Antibody binding to a BrnT family toxin

The starting design is an antibody Fv set against a BrnT family toxin from a Chloroflexia bacterium, with its heavy chain making most of the contacts. All structures and outcomes here are model predictions, untested by experiment. Numbering runs sequentially along each chain, not by an antibody scheme.

Target sequence: MKHDVTPTEVEEVMASDSIVVRQTYKNRLQVTGLTFHGRVLAVVIGPAPDNPRVYYTFSARPASRKERRFYQEQREP

Starting design: VH: QVQLVESGGGVVQPGRSLRLSCAASGFTFSNYGMHWVRQTPDRGLEWVAIIKQGGVDIFYADSVKGRFTISRDNYKNTLYLQMNSLRAEDTAVYFCARDLTQNLLSIVMAYWGQGTLVTVSS VL: DIQMTQSPSTLSASVGDRVTITCRASQSISNYLAWYQQKPGKAPKLLIYKASTLYTGVPSRFSGSGSGTEFTLTISGLQPDDFVTYYCLQYDTKSTFGQGTKVEIK

This is the structural model for those sequences.
């Protein structure tokens, strides 16, 4: 575990109603969001075939300072 | 207040194309998944397509796959439906709809436009 | 595609009545079931999602129950504005609407 991010923390971000999503290279998505304890993660995901509610997780790490700033600016109350 | 306004409906002949637009306001458009849904008196409501927040995750109903293309322009806050090879059975009122939340795993539609009529006839 | 069978197609009732509308899925959809109300000439309105969660601003006379393949919308104490059409929606695998139930005044 390179960045000390747990599977539970990833699930918390993916279940959040307050996330920022952007497209990354190779048609992947980066989700920036909060864990239950307030840690901001960057989670890279890709689509599952035929189900819009299912994604594969490729990586997860703590968000950078720039990513945290962008998340705070783009999130809705 | 969330507002969704469809446009671009009209009367077209079978085999022709038509492009619908949905102008969005009152929310951060890029944060939500968006749908097209159509309705006829005899078939009721039929889900047509979804495009997710990132703009690359796109899913279609089997009835329109290969003929319709959903897209979005997050700078113009606009959702599109390009309808090619139109058939009589595509005649319907077309609604755009927004997901309830920003959550990628939640795709329940909570906010709807008032619809635009598409008629495909000779 | 998942088929949704909604019943009854038409329901006659009086103001104040308790009515029940049922949707049955062709395969399990867990709790990924929503209920919509639609007035003539208007867009659908979300009433309930996740089978039983009441959408914000929806009157408490509306309630939903069920999981798996069988789901129920209950309206307790029908009001004049409730004599309209109702649809279920599965959103487990893509999305599929039921055929609708028209609630008519007796």
């Amino acid at each position: 575990m390179k960045h000390d991010v747990t599977p539970t923390e990833v699930e918390e971000v993916m279940a959040s109603d307050s996330i920022v999503v952007r497209q990354t290279y190779k048609n992947r998505l980066q989700v920036t969001g909060l864990t239950f304890h307030g840690r901001v993660l960057a989670v890279v995901i890709g689509p599952a075939p035929d189900n819009p509610r299912v994604y594969y997780t490729f990586s997860a790490r703590p968000a950078s300072r720039k990513e945290r700033r962008f998340y705070q600016e783009q999130r809705e109350p | 207040q969330v507002q969704l306004v469809e446009s671009g409906g009209g009367v077209v002949q079978p085999g022709r194309s038509l492009r619908l637009s949905c102008a969005a306001s009152g929310f951060t458009f890029s944060n939500y998944g968006m749908h097209w849904v159509r309705q006829t008196p005899d078939r009721g409501l039929e889900w047509v397509a979804i495009i997710k927040q990132g703009g690359v995750d796109i899913f279609y109903a089997d009835s329109v796959k290969g003929r319709f293309t959903i897209s979005r322009d997050n700078y113009k806050n606009t959702l599109y439906l390009q309808m090619n090879s139109l058939r009589a059975e595509d005649t319907a009122v077309y609604f755009c709809a927004r997901d309830l939340t920003q959550n990628l795993l939640s795709i329940v539609m909570a906010y709807w436009g008032q619809g635009t009529l598409v008629t495909v006839s000779s | 595609d998942i088929q949704m069978t909604q019943s009854p197609s038409t329901l006659s009732a009086s103001v104040g009545d308790r009515v029940t509308i049922t949707c049955r899925a062709s395969q399990s959809i867990s709790n990924y079931l929503a209920w919509y109300q639609q007035k003539p000439g208007k867009a659908p309105k979300l009433l309930i999602y996740k089978a039983s969660t009441l959408y914000t601003g929806v009157p408490s006379r509306f309630s939903g129950s069920g999981s798996g393949t069988e789901f129920t919308l209950t309206i307790s104490g029908l009001q004049p504005d409730d004599f309209v059409t109702y649809y279920c929606l599965q959103y487990d695998t893509k999305s599929t609407f039921g055929q609708g139930t028209k609630v008519e005044i007796k």

Heavy-chain CDR-H3 lies across target Met14 to Val21 and reaches target Tyr55. CDR-H2 covers neighbouring strands and the target loop around Pro52, while CDR-H1 hydrogen-bonds to target Gln74 and Glu76. The light chain holds target Arg53. Each variant is built on the current lead, initially this design, and compared with it.

The first variant combines heavy-chain Thr28→Gln, Tyr32→Asp and Leu104→Phe, and is predicted to weaken binding greatly. Thr28 and Tyr32 originally hydrogen-bond to target Glu76, and Leu104 rests against target Ile19, Val21 and Tyr55. The variant has no reliable placement, so repulsion between Asp32 and Glu76, or crowding by the new ring, can only be suspected.

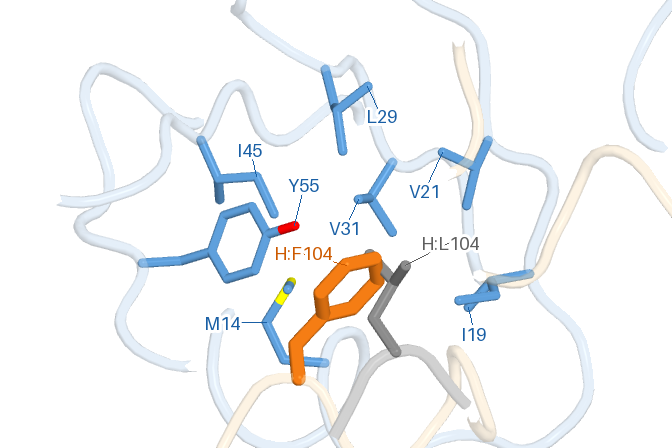
Heavy-chain Leu104→Phe near target Ile19, Val21 and Tyr55, with the old side chain gray, the new one orange and target residues blue. The close-ups each come from a single predicted structure, whose polar contacts are dashed; only those that persist from model to model count as bonds in the text.

With heavy-chain Leu105→Pro and light-chain Tyr91→Phe, computed binding drops steeply. Leu105 contacts target Met14 and Tyr55 in the lead, whereas Tyr91 bonds to target Arg53 through its backbone, which phenylalanine retains. Proline may distort the loop, but the new arrangement is uncertain and neither edit is isolated.

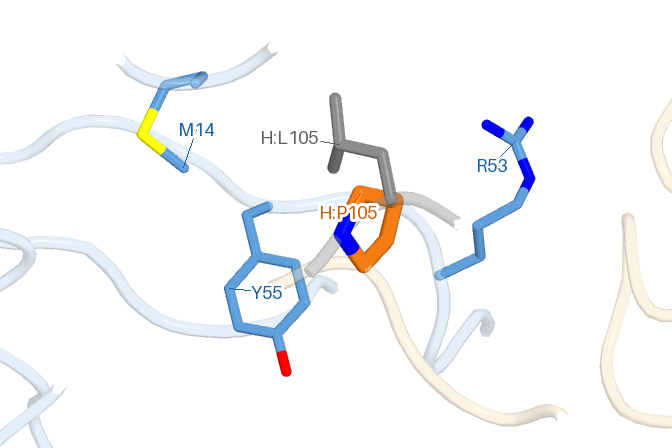
Heavy-chain Leu105→Pro beside target Met14, Arg53 and Tyr55.

Light-chain Tyr55→His leaves predicted binding about the same. Neither side chain touches the target consistently, which probably explains the indifference. The lead keeps its tyrosine.

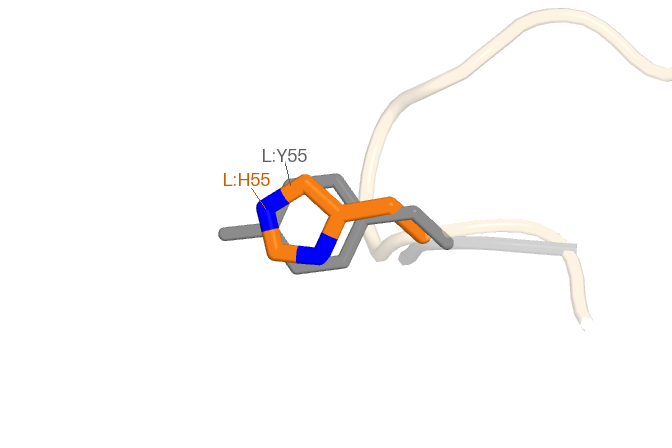
Light-chain Tyr55→His, with no target residue close enough to draw.

Heavy-chain Lys52→Trp and Gln53→Ile together rank far lower. Lys52 normally donates a hydrogen bond to the backbone of target Pro52 and leans on target Tyr55, while Gln53 meets target Val21. Trading these flexible polar side chains for bulky hydrophobic ones may spoil the fit, though the new contacts cannot be read reliably.

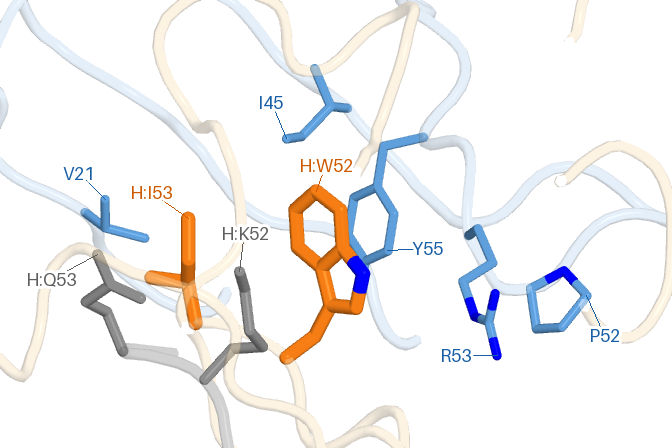
Heavy-chain Lys52→Trp and Gln53→Ile near target Val21, Pro52 and Tyr55.

The next variant carries heavy-chain Gln53→Ile, Asp57→Leu and Gln102→Lys, and the modelled interaction gets much weaker. In the lead, Gln53 touches target Val21, Asp57 hydrogen-bonds to target Tyr55, and Gln102 bonds to the backbone of target Ile19. Leucine cannot replace the aspartate's bond, but with three edits and no settled binding mode, the cause remains open.

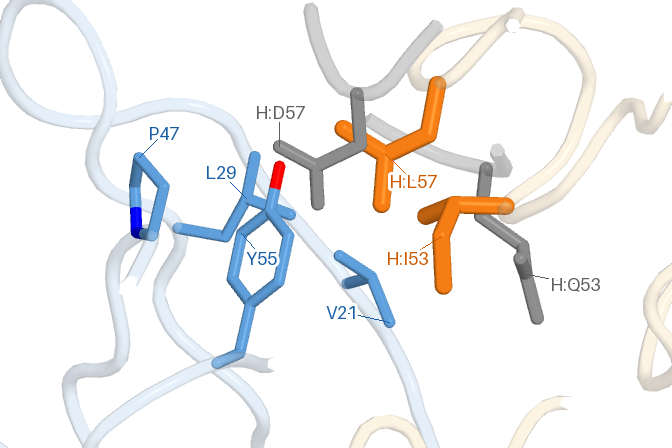
Heavy-chain Asp57→Leu and Gln53→Ile near target Val21, Pro47 and Tyr55.

Heavy-chain Ile50→Thr ranks about level with the lead. The smaller threonine loses isoleucine's contact with target Pro52, but heavy-chain Lys52 now lies against that proline, perhaps compensating amid other small shifts. The edit is not kept.

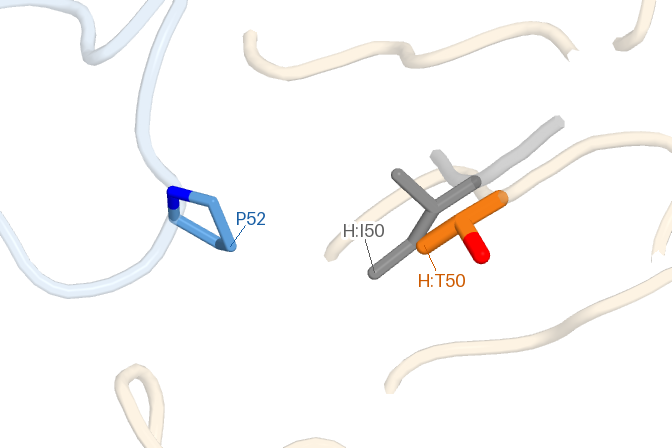
Heavy-chain Ile50→Thr beside target Pro52.

Heavy-chain Lys52→Trp alone is predicted to destabilize the complex. Its placement is doubtful, but a rigid indole is unlikely to reproduce lysine's reach to the backbone of target Pro52. This edit could therefore explain part of the loss seen when it accompanies Gln53→Ile.

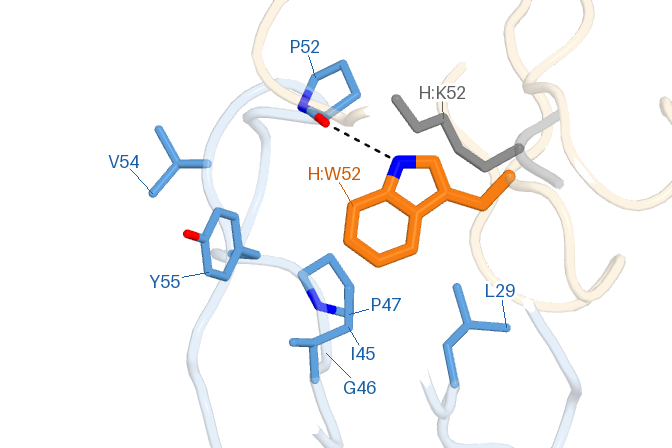
Heavy-chain Lys52→Trp among target Ile45, Pro47, Pro52 and Tyr55.

Heavy-chain Leu105→Arg is predicted to strengthen binding greatly. Leucine touches target Met14 and Tyr55; arginine gives up the tyrosine, keeps the methionine and forms a salt bridge with target Glu11. It probably suits the site because its hydrocarbon stem covers a nonpolar surface while its charged tip reaches an acid beyond. This variant becomes the current lead.

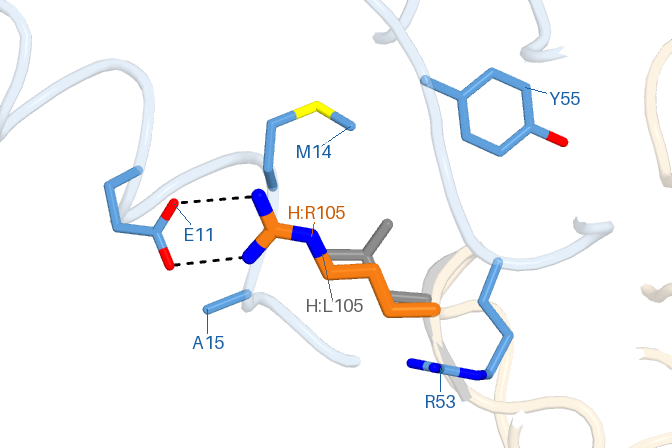
Heavy-chain Leu105→Arg near target Glu11, Met14 and Tyr55.

Combining heavy-chain Tyr32→Gly and Thr101→Ser with light-chain Thr93→Ser sends computed binding sharply down. In the lead, Tyr32 holds target Glu76, Thr101 rests on target Asp17, and Thr93 only grazes target Asp50 and Asn51. Removing the whole tyrosine side chain is the likeliest cause, although the edits are not separated and the resulting geometry is uncertain.

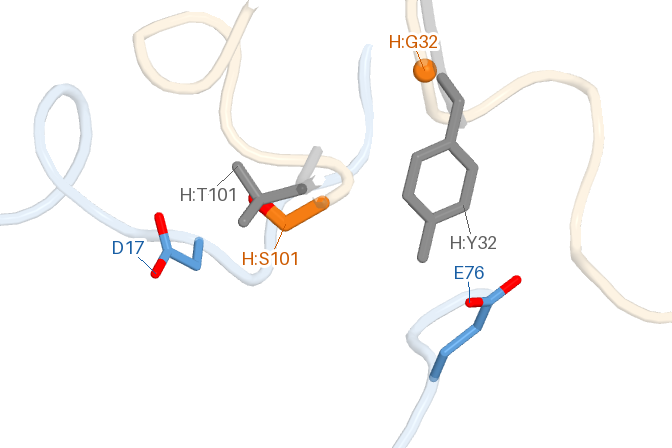
Heavy-chain Thr101→Ser and Tyr32→Gly near target Asp17 and Glu76, with the variant laid onto the earlier design's pose.

Heavy-chain Gln53→Leu with Arg105→Asp makes the modelled interaction far weaker. Gln53 contacts target Val21 in the lead, and Arg105 pairs with target Glu11. No dependable arrangement emerges, but aspartate cannot keep that salt bridge and may repel the glutamate. The leucine's share is unknown.

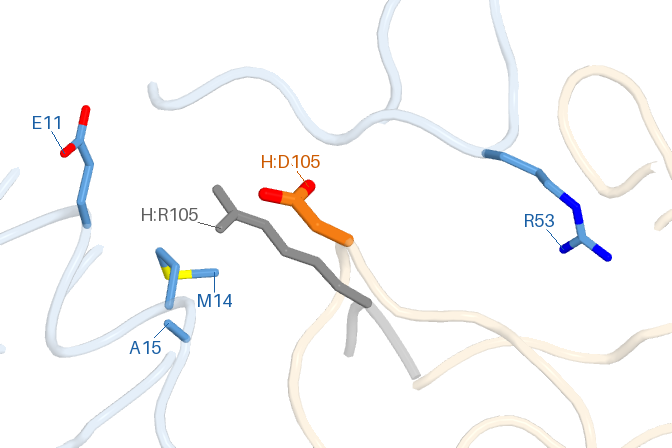
Heavy-chain Arg105→Asp near target Glu11 and Met14.

Heavy-chain Ile107→Val ranks lower. Valine, one carbon smaller, touches target Pro52 and Arg53 just as isoleucine does, so the contacts do not explain the loss.

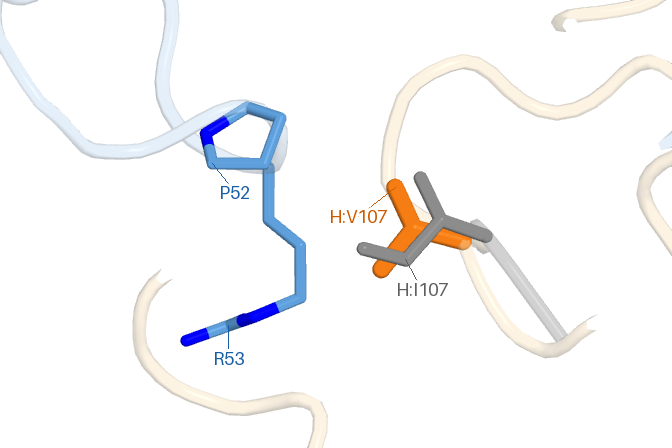
Heavy-chain Ile107→Val beside target Pro52 and Arg53.

Heavy-chain Gly55→Glu, Gln102→Arg and Ile107→Pro are together predicted to stabilize the complex. Arg102 keeps glutamine's bond to the backbone of target Ile19, adds one to the backbone of target Gln74, and forms a salt bridge with target Glu76. Glu55 bonds through its own backbone to target Gln23, where glycine had no lasting contact. Pro107 retains target Arg53 but releases Pro52. Elsewhere, heavy-chain Thr28 and Asp57 each lose a hydrogen bond. Arginine's longer reach is an attractive explanation, but no edit can be credited alone. All three enter the current lead.

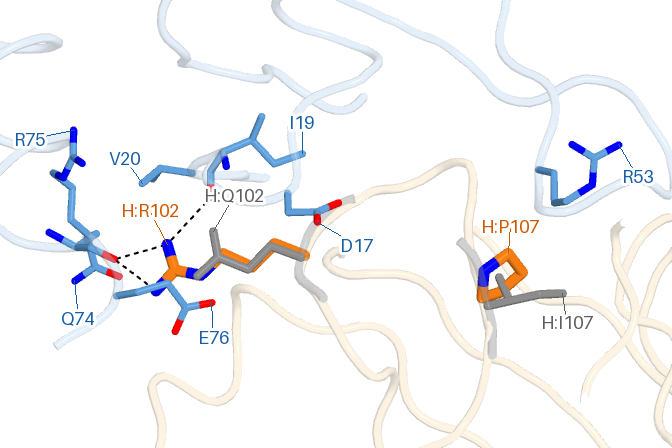
Heavy-chain Gln102→Arg and Ile107→Pro near target Ile19, Arg53, Gln74 and Glu76.

Heavy-chain Asn103→Tyr, joined by light-chain Asp92→Gln and Lys94→Asn, is predicted to weaken binding severely. In the lead, Asn103 hydrogen-bonds to target Asp17 and the backbone of target Ala15. Asp92 forms a salt bridge with target Arg53, and Lys94 just brushes target Asp50 and Pro52. Tyrosine may be too large for asparagine's niche, but the model cannot place this variant with confidence.

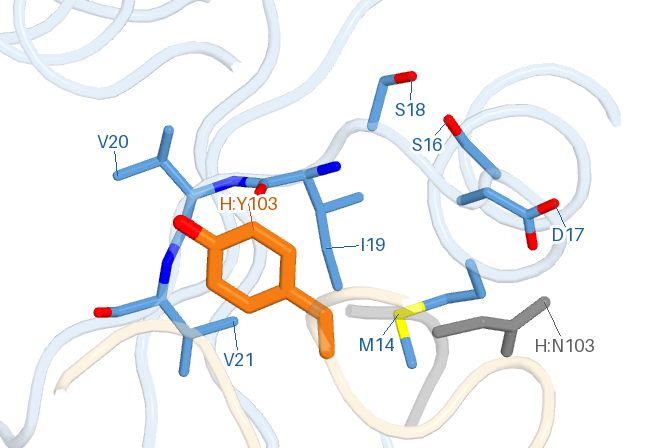
Heavy-chain Asn103→Tyr near target Ser16, Asp17 and Ile19, with the variant laid onto the earlier design's pose.

With heavy-chain Thr101→Arg, Asn103→Lys and Arg105→Glu, the design ranks far lower. These edits replace two hydrogen-bonding partners of target Asp17 and reverse the charge facing target Glu11. The new contacts are unresolved, but the result echoes the variant carrying Asp105, consistent with an acid being unwelcome there. Adding positive charge near Asp17 does not rescue the combination.

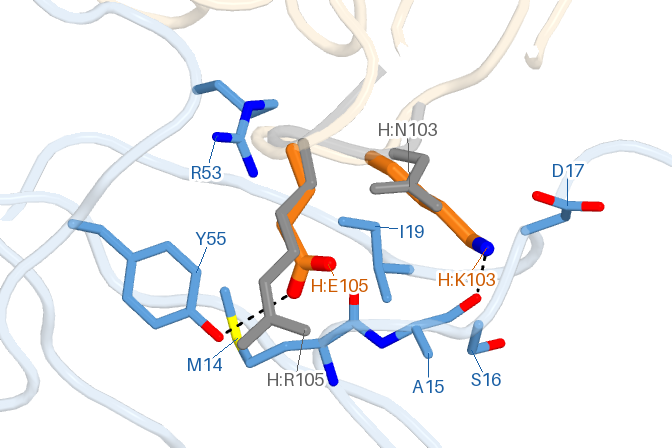
Heavy-chain Asn103→Lys and Arg105→Glu near target Met14, Ala15 and Asp17.

Light-chain Tyr32→Asp and Asp92→Tyr make computed binding go up. Both original residues bond to target Arg53, Asp92 through a salt bridge. Afterwards, Asp32 has no persistent contact and Tyr92 lies against the arginine, where an aromatic ring can offer a cation–π interaction. Heavy-chain Lys52 and Asp57 also gain hydrogen bonds to target Tyr55, while some contact with target Pro52 is lost. The benefit may thus come partly from the whole interface resettling. Both edits pass into the current lead.

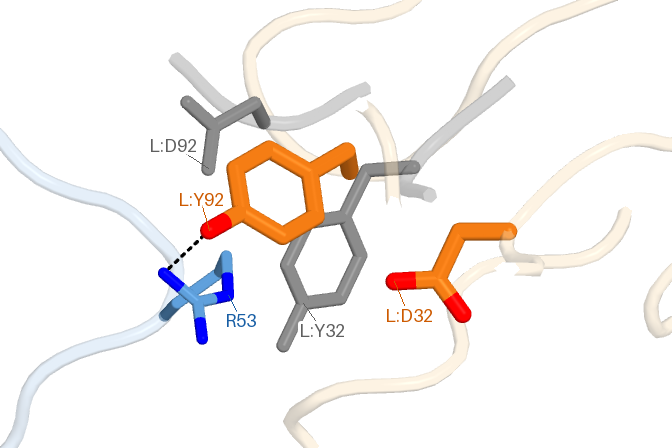
Light-chain Asp92→Tyr and Tyr32→Asp around target Arg53.

Heavy-chain Leu104→Tyr weakens the modelled interaction. Leucine sits against target Ile19, Val21 and Tyr55; tyrosine keeps the last but shifts toward target Leu29 and Ile45. Heavy-chain Lys52 and Asp57 lose their hydrogen bonds to target Tyr55. An aromatic ring appears to fit this hydrophobic patch less well, which agrees with the earlier variant carrying Phe104. Leucine stays.

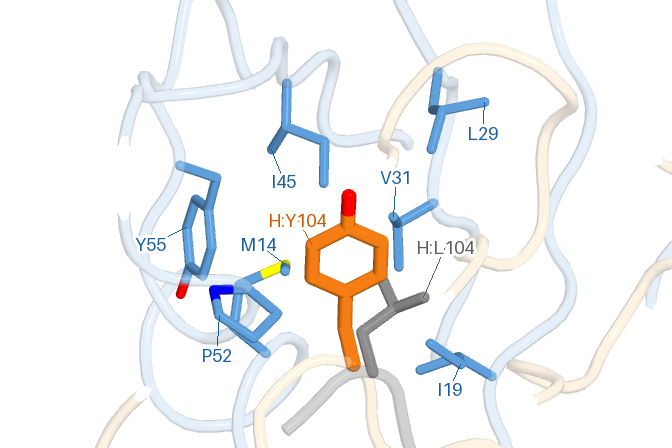
Heavy-chain Leu104→Tyr among target Ile19, Leu29, Ile45 and Tyr55.

The best design overall carries heavy-chain Gly55→Glu, Gln102→Arg, Leu105→Arg and Ile107→Pro, with light-chain Tyr32→Asp and Asp92→Tyr. It ranks far higher than the start, and its interface is predicted with confidence.

Final design: VH: QVQLVESGGGVVQPGRSLRLSCAASGFTFSNYGMHWVRQTPDRGLEWVAIIKQGEVDIFYADSVKGRFTISRDNYKNTLYLQMNSLRAEDTAVYFCARDLTRNLRSPVMAYWGQGTLVTVSS VL: DIQMTQSPSTLSASVGDRVTITCRASQSISNDLAWYQQKPGKAPKLLIYKASTLYTGVPSRFSGSGSGTEFTLTISGLQPDDFVTYYCLQYYTKSTFGQGTKVEIK

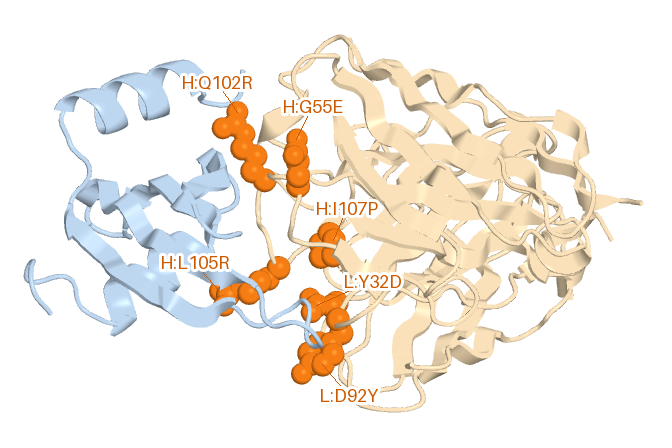
The whole final complex, with the target pale blue, the binder pale orange and side chains that differ from the start as orange spheres.

For this target, the predictions favor a hydrophobic centre flanked by long, positively charged side chains. In the heavy chain, that means Leu104 against target Ile19, Val21 and Tyr55, with Arg105 reaching target Glu11 and Arg102 reaching target Glu76. Arg105 has the clearest support, since its gain comes from a single edit. Small polar residues at heavy-chain 101 and 103 suit the target's Asp17 loop. Heavy-chain Lys52 and Asp57 supply hydrogen bonds around target Tyr55, Phe59 covers the target's Pro52 loop, and Tyr32 holds target Glu76. Target Arg53 accepts an aromatic partner at light-chain 92, at least alongside light-chain Asp32.

The predictions disfavor heavy-chain Trp52, Tyr104 and Val107, each tested alone. On the less direct evidence of combined edits, they also argue against an acid or proline at heavy-chain 105, large residues at 103, hydrophobic replacements for Gln53, and loss of the heavy-chain tyrosine at 32.